Q: A phenylalanine at the end of a helix offers an aromatic ring to bind against on this target, the COX assembly mitochondrial protein of Sarcoptes scabiei.

The target sequence is: MPEVINHSDDDLLHRKGDPNDRSLRRIEVNVSIAKIVRERSKNVKCAEYKKAFHQCYLDHPLQMFFMCQKESRAFRDCVEKWFFDKNFNEECKEIYLKHRSEFRKTGIPQPIDFNT

The starting nanobody, numbered sequentially like the target, is: QVQLQESGGGLVQPGGSLRLSCAASGRTDSRYVMGWFRQAPGKGREFVASINLALGFTDYTDSVKGRFTISRDNAKNTMYLQMNNLKPEDTATYYCARSRNFRFSTSAEGYDHWGQGTQVTVSS

Folding the sequences together gives this model.
């Protein structure tokens, strides 16, 4: 009897996980969600500070360490502010959970957009 | 310049409850992870629970799930560990700690500020 084509629902569920589960593992918090928070804070919340620092770098490429300290500090401070903002972290958590739920439903990994 | 001070330890019968407090001084934001560790005689410091306000994520070691609850009052800069249904194996010195960085960790090496400890003894 061929066993190759018979897949149990338990096998699929164990491989993909429950799409409706909202619990988080420590690594999801430390790595996955933290990355979403960092990248979106840089690219969305602190976009103008990032642009100002980048422009200063373009203006002083060999001296940026000394010439761009104010711009670097302003950008870093903005990113830190948003990294620990509770509502922003909850938003990023929801983005992650939606992405994980879709992956658990379809088995197809999708990229997360850090620019929205 | 963060100083941590535990309180609320004591002697309790099995099945009893205690609430530990950890007051922090010099700390004004919620970006760090705060944790509870415990150390029984002859053992290393073992992870109990952790929390931060930014995500509201809490983590517990398996042996205390359902019995212990970690919480944090940001306005008072104080963290709590509510311990219910205490067992003799919960007997230890309990330490509060602040993380070295912003990651949740179950290892004592992930924490760089520690309180002096408070004794919890569960004995019939």
């Amino acid at each position: 009897m061929p066993e190759v084509i018979n897949h149990s629902d338990d096998d699929l569920l164990h491989r993909k996980g429950d799409p409706n589960d909202r619990s988080l593992r420590r690594i999801e918090v430390n790595v996955s969600i933290a990355k979403i928070v960092r990248e979106r804070s840089k690219n969305v919340k602190c976009a103008e500070y990032k642009k100002a620092f980048h422009q200063c770098y373009l203006d002083h490429p060999l001296q940026m360490f000394f010439m761009c300290q104010k711009e670097s500090r302003a950008f870093r401070d903005c990113v830190e502010k948003w990294f620990f903002d509770k509502n922003f972290n909850e938003e990023c958590k929801e983005i992650y959970l939606k992405h994980r739920s879709e992956f658990r439903k379809t088995g197809i990994p999708q990229p997360i957009d850090f620019n929205t | 310049q963060v100083q941590l001070q535990e309180s609320g330890g004591g002697l309790v019968q099995p099945g009893g409850s205690l609430r530990l407090s950890c007051a922090a001084s010099g700390r004004t934001d919620s970006r760090y992870v705060m944790g509870w560790f415990r150390q029984a005689p002859g053992k290393g410091r073992e992870f109990v629970a952790s929390i931060n306000l930014a995500l509201g994520f809490t983590d517990y070691t398996d042996s205390v799930k359902g019995r212990f609850t970690i919480s944090r009052d940001n306005a008072k800069n104080t963290m709590y560990l509510q311990m219910n249904n205490l067992k003799p194996e919960d007997t230890a010195t309990y330490y509060c700690a602040r993380s070295r960085n912003f990651r949740f960790s179950t290892s004592a090496e992930g924490y760089d500020h520690w309180g002096q400890g408070t004794q919890v003894t569960v004995s019939s």

How do they meet?

A: All structures and binding effects here are computed, not measured, and may be mistaken. That ring, the target's Phe84, touches the binder's Arg31 (CDR1), Ala54 (CDR2) and Phe102 (CDR3). The binder's Arg31 and Asp59 form salt bridges with the target's Glu80 and Arg26, respectively.

Q: Does the CDR2 mutant F57D retain, exceed or fall short of the starting design's binding?

A: It is predicted to fall short. The binder's Phe57 rests on the target's Leu24 and Val29, greasy neighbors that probably suit a short, charged aspartate poorly. The mutant has no reliable pose.

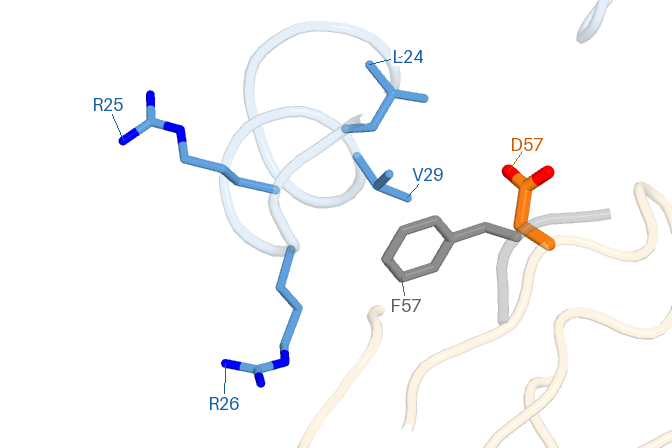
F57D laid onto the earlier pose near the target's Leu24, Arg26 and Val29, with the old side chain gray, the new orange and target residues blue. In every panel, a dashed line is a polar contact in that particular model; the discussion ignores those that don't recur across predictions.

Q: Is F104I, in CDR3, deleterious to binding?

A: No, it is predicted to help, and this mutant becomes the current lead. Isoleucine keeps the contact with the target's Arg26 and the backbone hydrogen bond to Asn30, but leaves Val29. Elsewhere, the binder's Ala54 reaches the target's Asn89, while Thr106 loses its contact. These shifts do not clearly explain the gain.

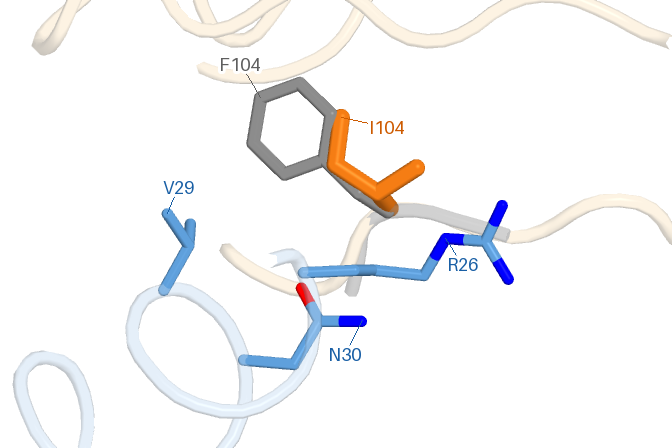
F104I beside the target's Arg26, Val29 and Asn30.

Q: What happens to affinity when A54I is introduced into CDR2?

A: Predicted affinity rises sharply, and the substitution is kept. Alanine touches only the target's Asn89; isoleucine adds Phe84 and a backbone hydrogen bond to Lys86. The binder's Leu55 and Ile104 also gain the target's Glu90 and Val29, respectively. The larger hydrophobic group probably fills space beside the ring.

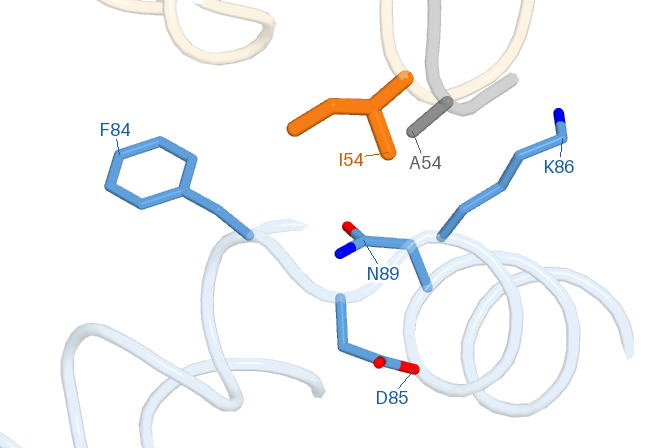
A54I with the target's Phe84, Lys86 and Asn89.

Q: How would you describe the impact of N52K with L55D, both in CDR2?

A: Strongly negative, the predictions say, with no dependable pose. In the current lead, Asn52 grazes the target's Val29, and Leu55 lies along its Asn89, Glu90 and Lys93. Either new charge could be costly to bury, and aspartate may also repel Glu90.

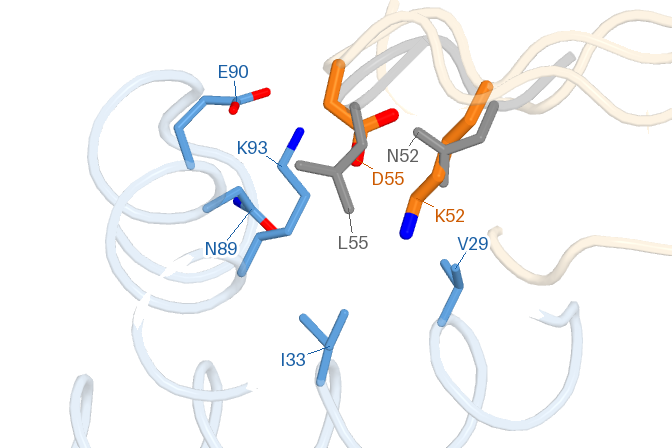
N52K and L55D near the target's Val29, Asn89, Glu90 and Lys93.

Q: How does F57Y with R103N compare with the current lead?

A: Its predicted binding falls far short. The binder's Phe57 now spans the target's Leu24, Arg25, Arg26 and Val29, while Arg103 in CDR3 leans on its Asn30. With no trustworthy pose, the added hydroxyl and the loss of the long arginine cannot be judged separately.

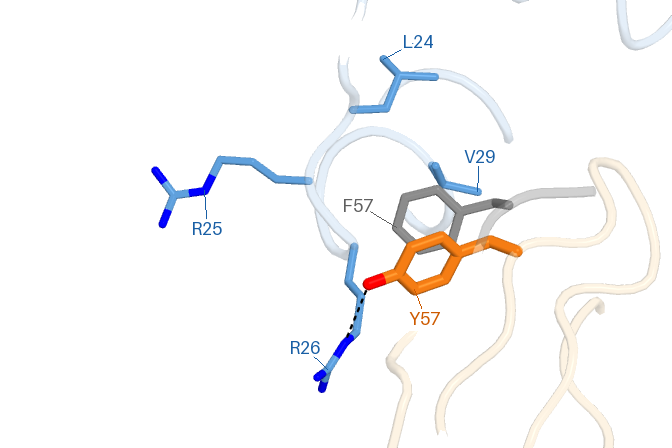
F57Y against the target's Leu24, Arg25, Arg26 and Val29.

Q: Is F57N deleterious?

A: Yes, severely so in the prediction, and no pose is convincing. Asparagine is uncharged, but it may be too short to cover the target's Leu24 and Val29 as the ring does.

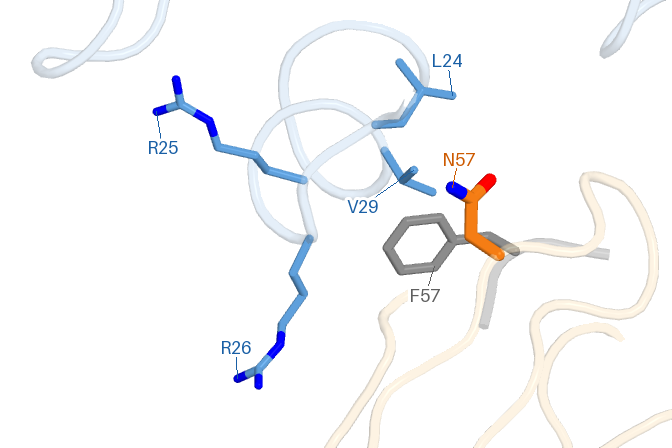
F57N near the target's Leu24, Arg25, Arg26 and Val29.

Q: What happens to affinity with G56E in CDR2 and D112A in CDR3?

A: Computed affinity rises, and both join the current lead. Glycine has no stable contact, whereas glutamate forms a salt bridge with the target's Lys86. The binder's Ile54 also settles against that lysine, and its Ser30 hydrogen-bonds to the backbone of the target's Phe84. Position 112 makes no lasting contact either way, so the charge pair is a plausible cause, though not an isolated one.

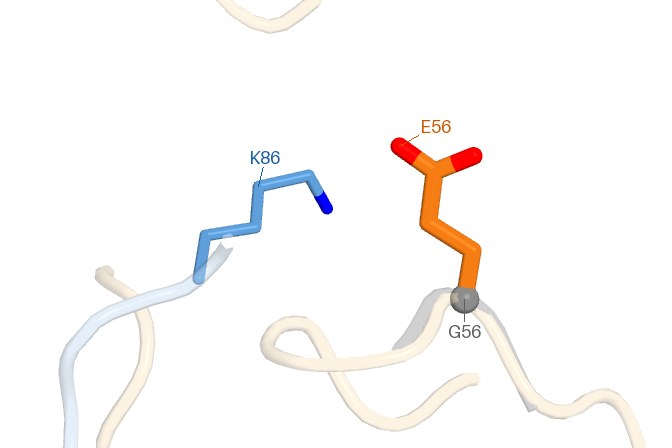
G56E beside the target's Lys86.

Q: What is the impact of S30V, in CDR1, with F57D?

A: Very negative, by prediction, and the pose is uncertain. Valine lacks the hydroxyl that serine can offer the target's Phe84 backbone, and aspartate again replaces the ring over Leu24 and Val29. Both may contribute.

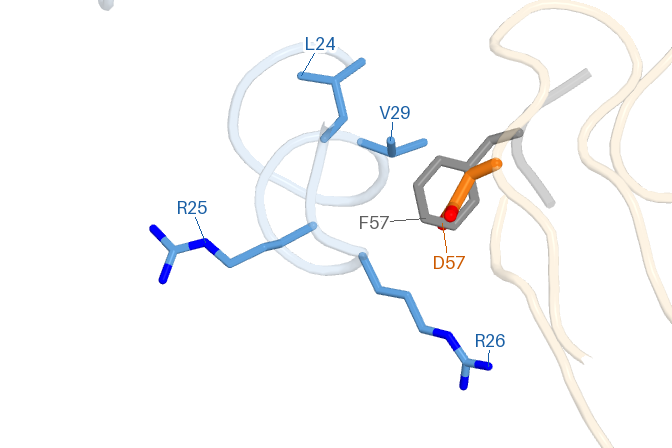
F57D near the target's Leu24, Arg25, Arg26 and Val29.

Q: Does R31N match the current lead?

A: It is expected to fall well short. Arginine pairs with the target's Glu80 and lies on Phe84; asparagine holds neither, perhaps being too short and polar. The binder's Tyr32 and Phe102 move onto Phe84, but its Ser30 hydrogen bond goes, as do contacts with the target's Glu90 and Ala34.

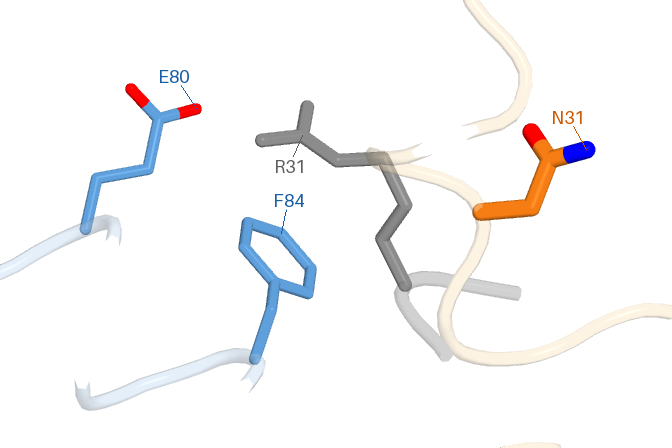
R31N with the target's Glu80 and Phe84.

Q: Is S30N with N52E deleterious?

A: Yes, according to the prediction. The binder loses Ser30's hydrogen bond to the target's Phe84 and Asn52's light touch on Val29, and neither replacement finds a steady partner. New CDR3 contacts with the target's Phe84 and Asn30 apparently do not compensate.

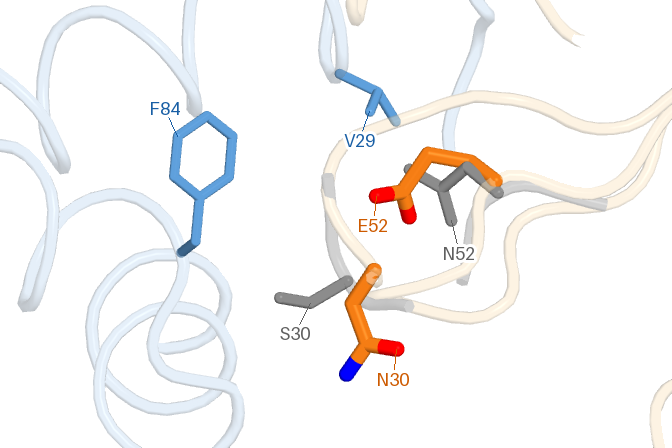
S30N and N52E near the target's Val29 and Phe84.

Q: What happens to affinity with S30I, I54S, F57M and R103L together?

A: Predicted affinity drops steeply, with no credible pose. All the replaced residues contact the target, at Phe84, Asn30 or the patch around Val29. Shrinking the binder's Ile54 plausibly undoes its earlier gain, but the blame cannot be assigned.

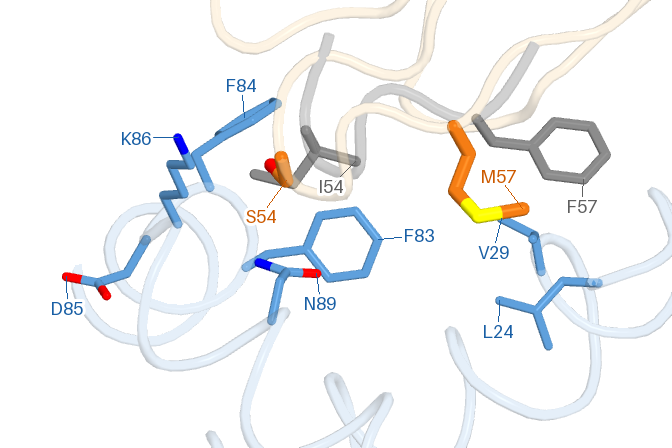
I54S and F57M near the target's Leu24, Val29, Phe84 and Asn89.

Q: How would you describe the impact of R31L with D59E?

A: Most likely negligible, so the current lead stays. Leucine only brushes the target's Phe84, glutamate merely rests on Arg26, and both salt bridges vanish. The binder's Tyr32 takes up the target's Phe83 and Phe84, and Phe102 reaches its Glu80, which may offset the losses. The Glu80 salt bridge thus appears dispensable.

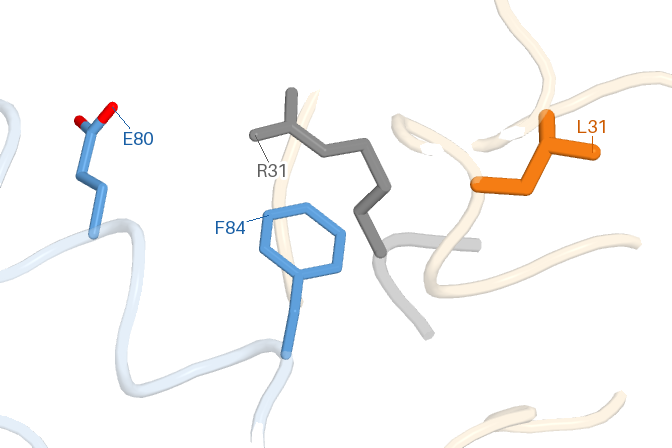
R31L beside the target's Glu80 and Phe84.

Q: Does L53F with D59L, both in CDR2, retain the current lead's binding?

A: It does in the prediction, without displacing it. Position 53 gives up a backbone hydrogen bond to the target's Lys86, and position 59 its salt bridge with Arg26, leaving only glancing contacts. The contacts do not explain why this costs so little.

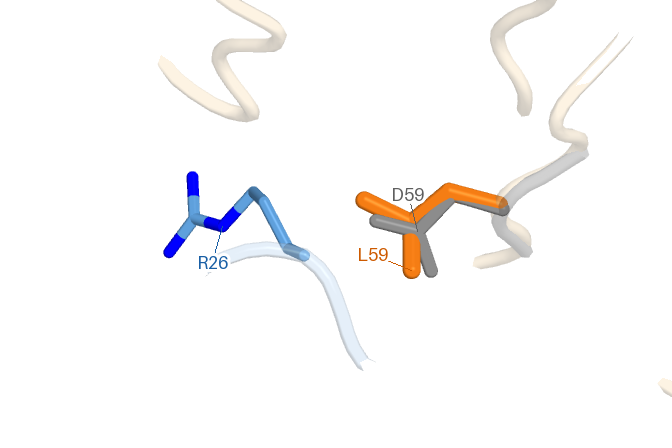
D59L beside the target's Arg26.

Q: Is F57Q deleterious?

A: No, it is predicted to be neutral, and is not carried forward. Glutamine covers less than the ring, but keeps the target's Val29 and hydrogen-bonds to the Leu24 backbone. Its extra length over asparagine and aspartate may make that possible.

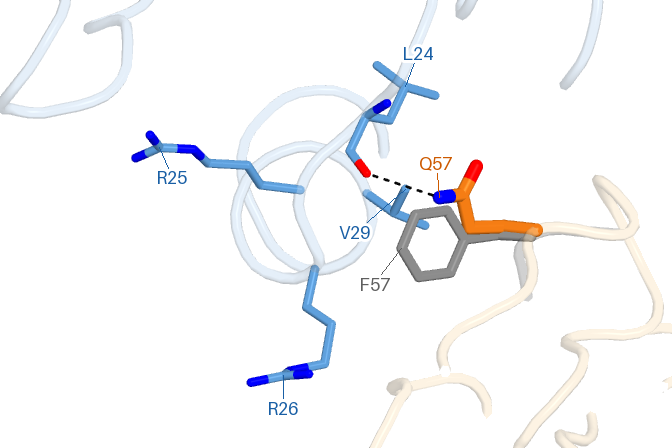
F57Q with the target's Leu24, Arg25, Arg26 and Val29.

Q: What happens to affinity when F102L is introduced?

A: Modelled affinity falls. The binder's phenylalanine touches the target's Ala34 and Phe83, while leucine meets only Phe84. The broader ring probably fills this hydrophobic spot better.

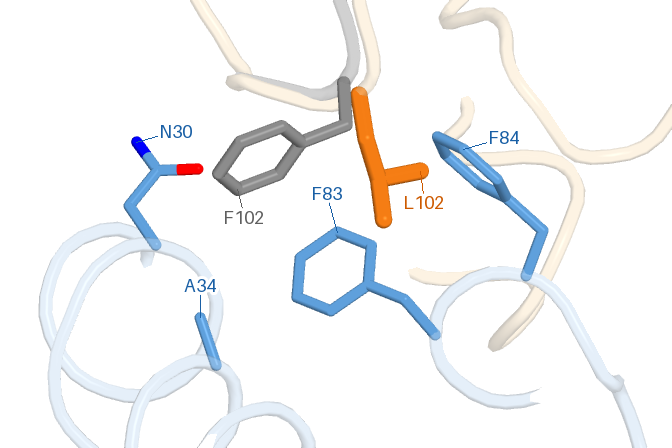
F102L among the target's Ala34, Phe83 and Phe84.

Q: What is the impact of D59W with I104Y?

A: Strongly negative, as computed. Tryptophan lies against the target's Arg26 without a salt bridge, and tyrosine keeps isoleucine's contacts. However, the binder's Ser30 and Ile54 both let go of the target's Phe84. The added bulk near Arg26 may shift the whole nanobody.

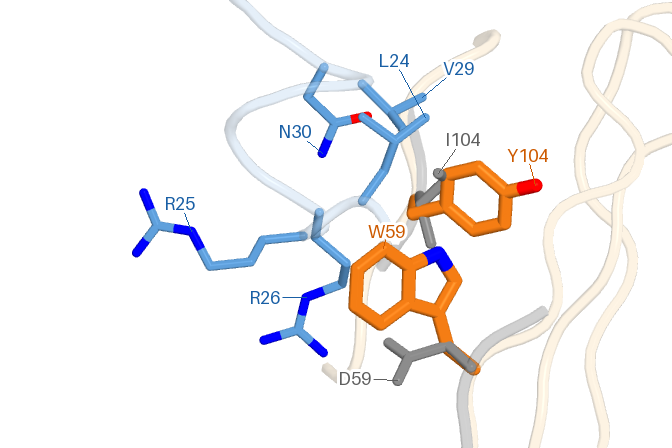
D59W and I104Y around the target's Arg26, Val29 and Asn30.

Q: Does I54Y with R103N retain, exceed or fall short of the current lead's binding?

A: It is predicted to fall far short. Tyrosine keeps the target's Phe84 and Asn89 but loses Lys86, and asparagine still touches Asn30. The binder's Ser30 hydrogen bond and its contacts with the target's Glu90 and Ala34 disappear. Tyrosine may be too large, but R103N, shared with an earlier weak mutant, is also suspect.

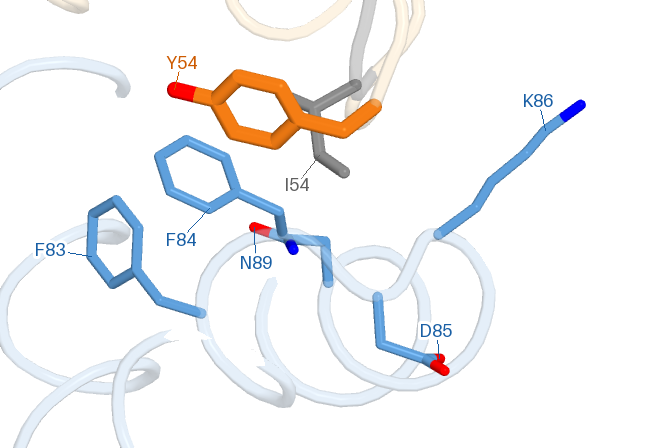
I54Y near the target's Phe84, Lys86 and Asn89.

Q: Is combining R31M, N52Q, F57W and D59E deleterious?

A: No, it is predicted to be advantageous, and all are kept. Tryptophan preserves phenylalanine's contacts and adds a hydrogen bond to the target's Leu24 backbone. Glutamine sits more fully on Val29, and glutamate maintains the Arg26 salt bridge. Methionine forfeits the Glu80 bridge and barely meets Phe84, while the binder's Tyr32 covers the target's Phe83 and Phe84. No single substitution can take the credit.

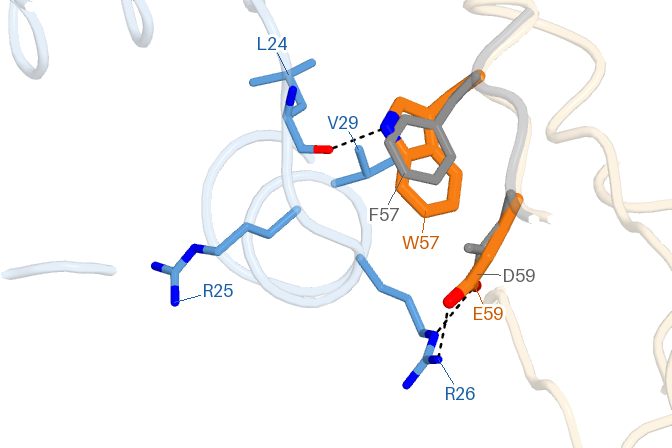
F57W and D59E with the target's Leu24, Arg25, Arg26 and Val29.

Q: Which design is best overall?

A: That mutant, which also carries F104I, A54I, G56E and D112A. It is predicted to bind far better than the start, with a confidently modelled interface.

Its sequence is: QVQLQESGGGLVQPGGSLRLSCAASGRTDSMYVMGWFRQAPGKGREFVASIQLILEWTEYTDSVKGRFTISRDNAKNTMYLQMNNLKPEDTATYYCARSRNFRISTSAEGYAHWGQGTQVTVSS

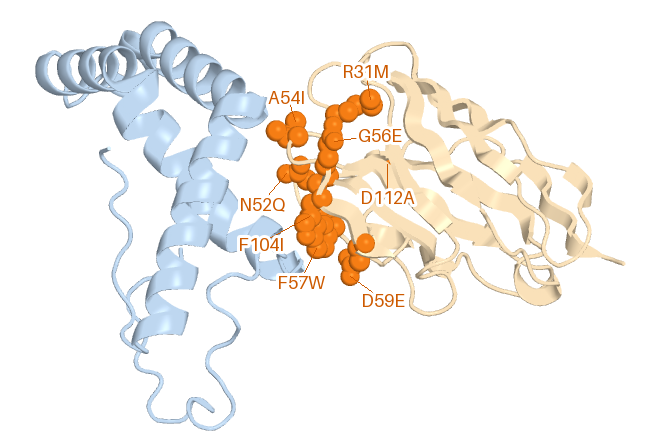
The final complex, target pale blue and binder pale orange, with side chains that differ from the start as orange spheres.

Q: What does this target want from a binder?

A: The predictions favor hydrophobic cover for its Phe83 and Phe84, from the binder's Tyr32, Phe102 and especially the branched Ile54, with Leu55 along the neighboring helix. Over the target's Leu24 to Val29, they favor a ring at binder position 57, or a side chain long enough to hydrogen-bond to the backbone; tryptophan offers both. The binder's Ile104 and Arg103 hold the area around the target's Asn30.

Salt bridges seem secondary: those to the target's Glu80 and Arg26 can be spared, and the one to Lys86 is not among the final design's contacts. The predictions disfavor short polar residues at binder positions 31 and 57, and leucine at 102. Less certainly, since these changes come in combinations, they disfavor charges at 52 and 55, replacing Ser30 or Arg103, and bulky rings at 54, 59 and 104.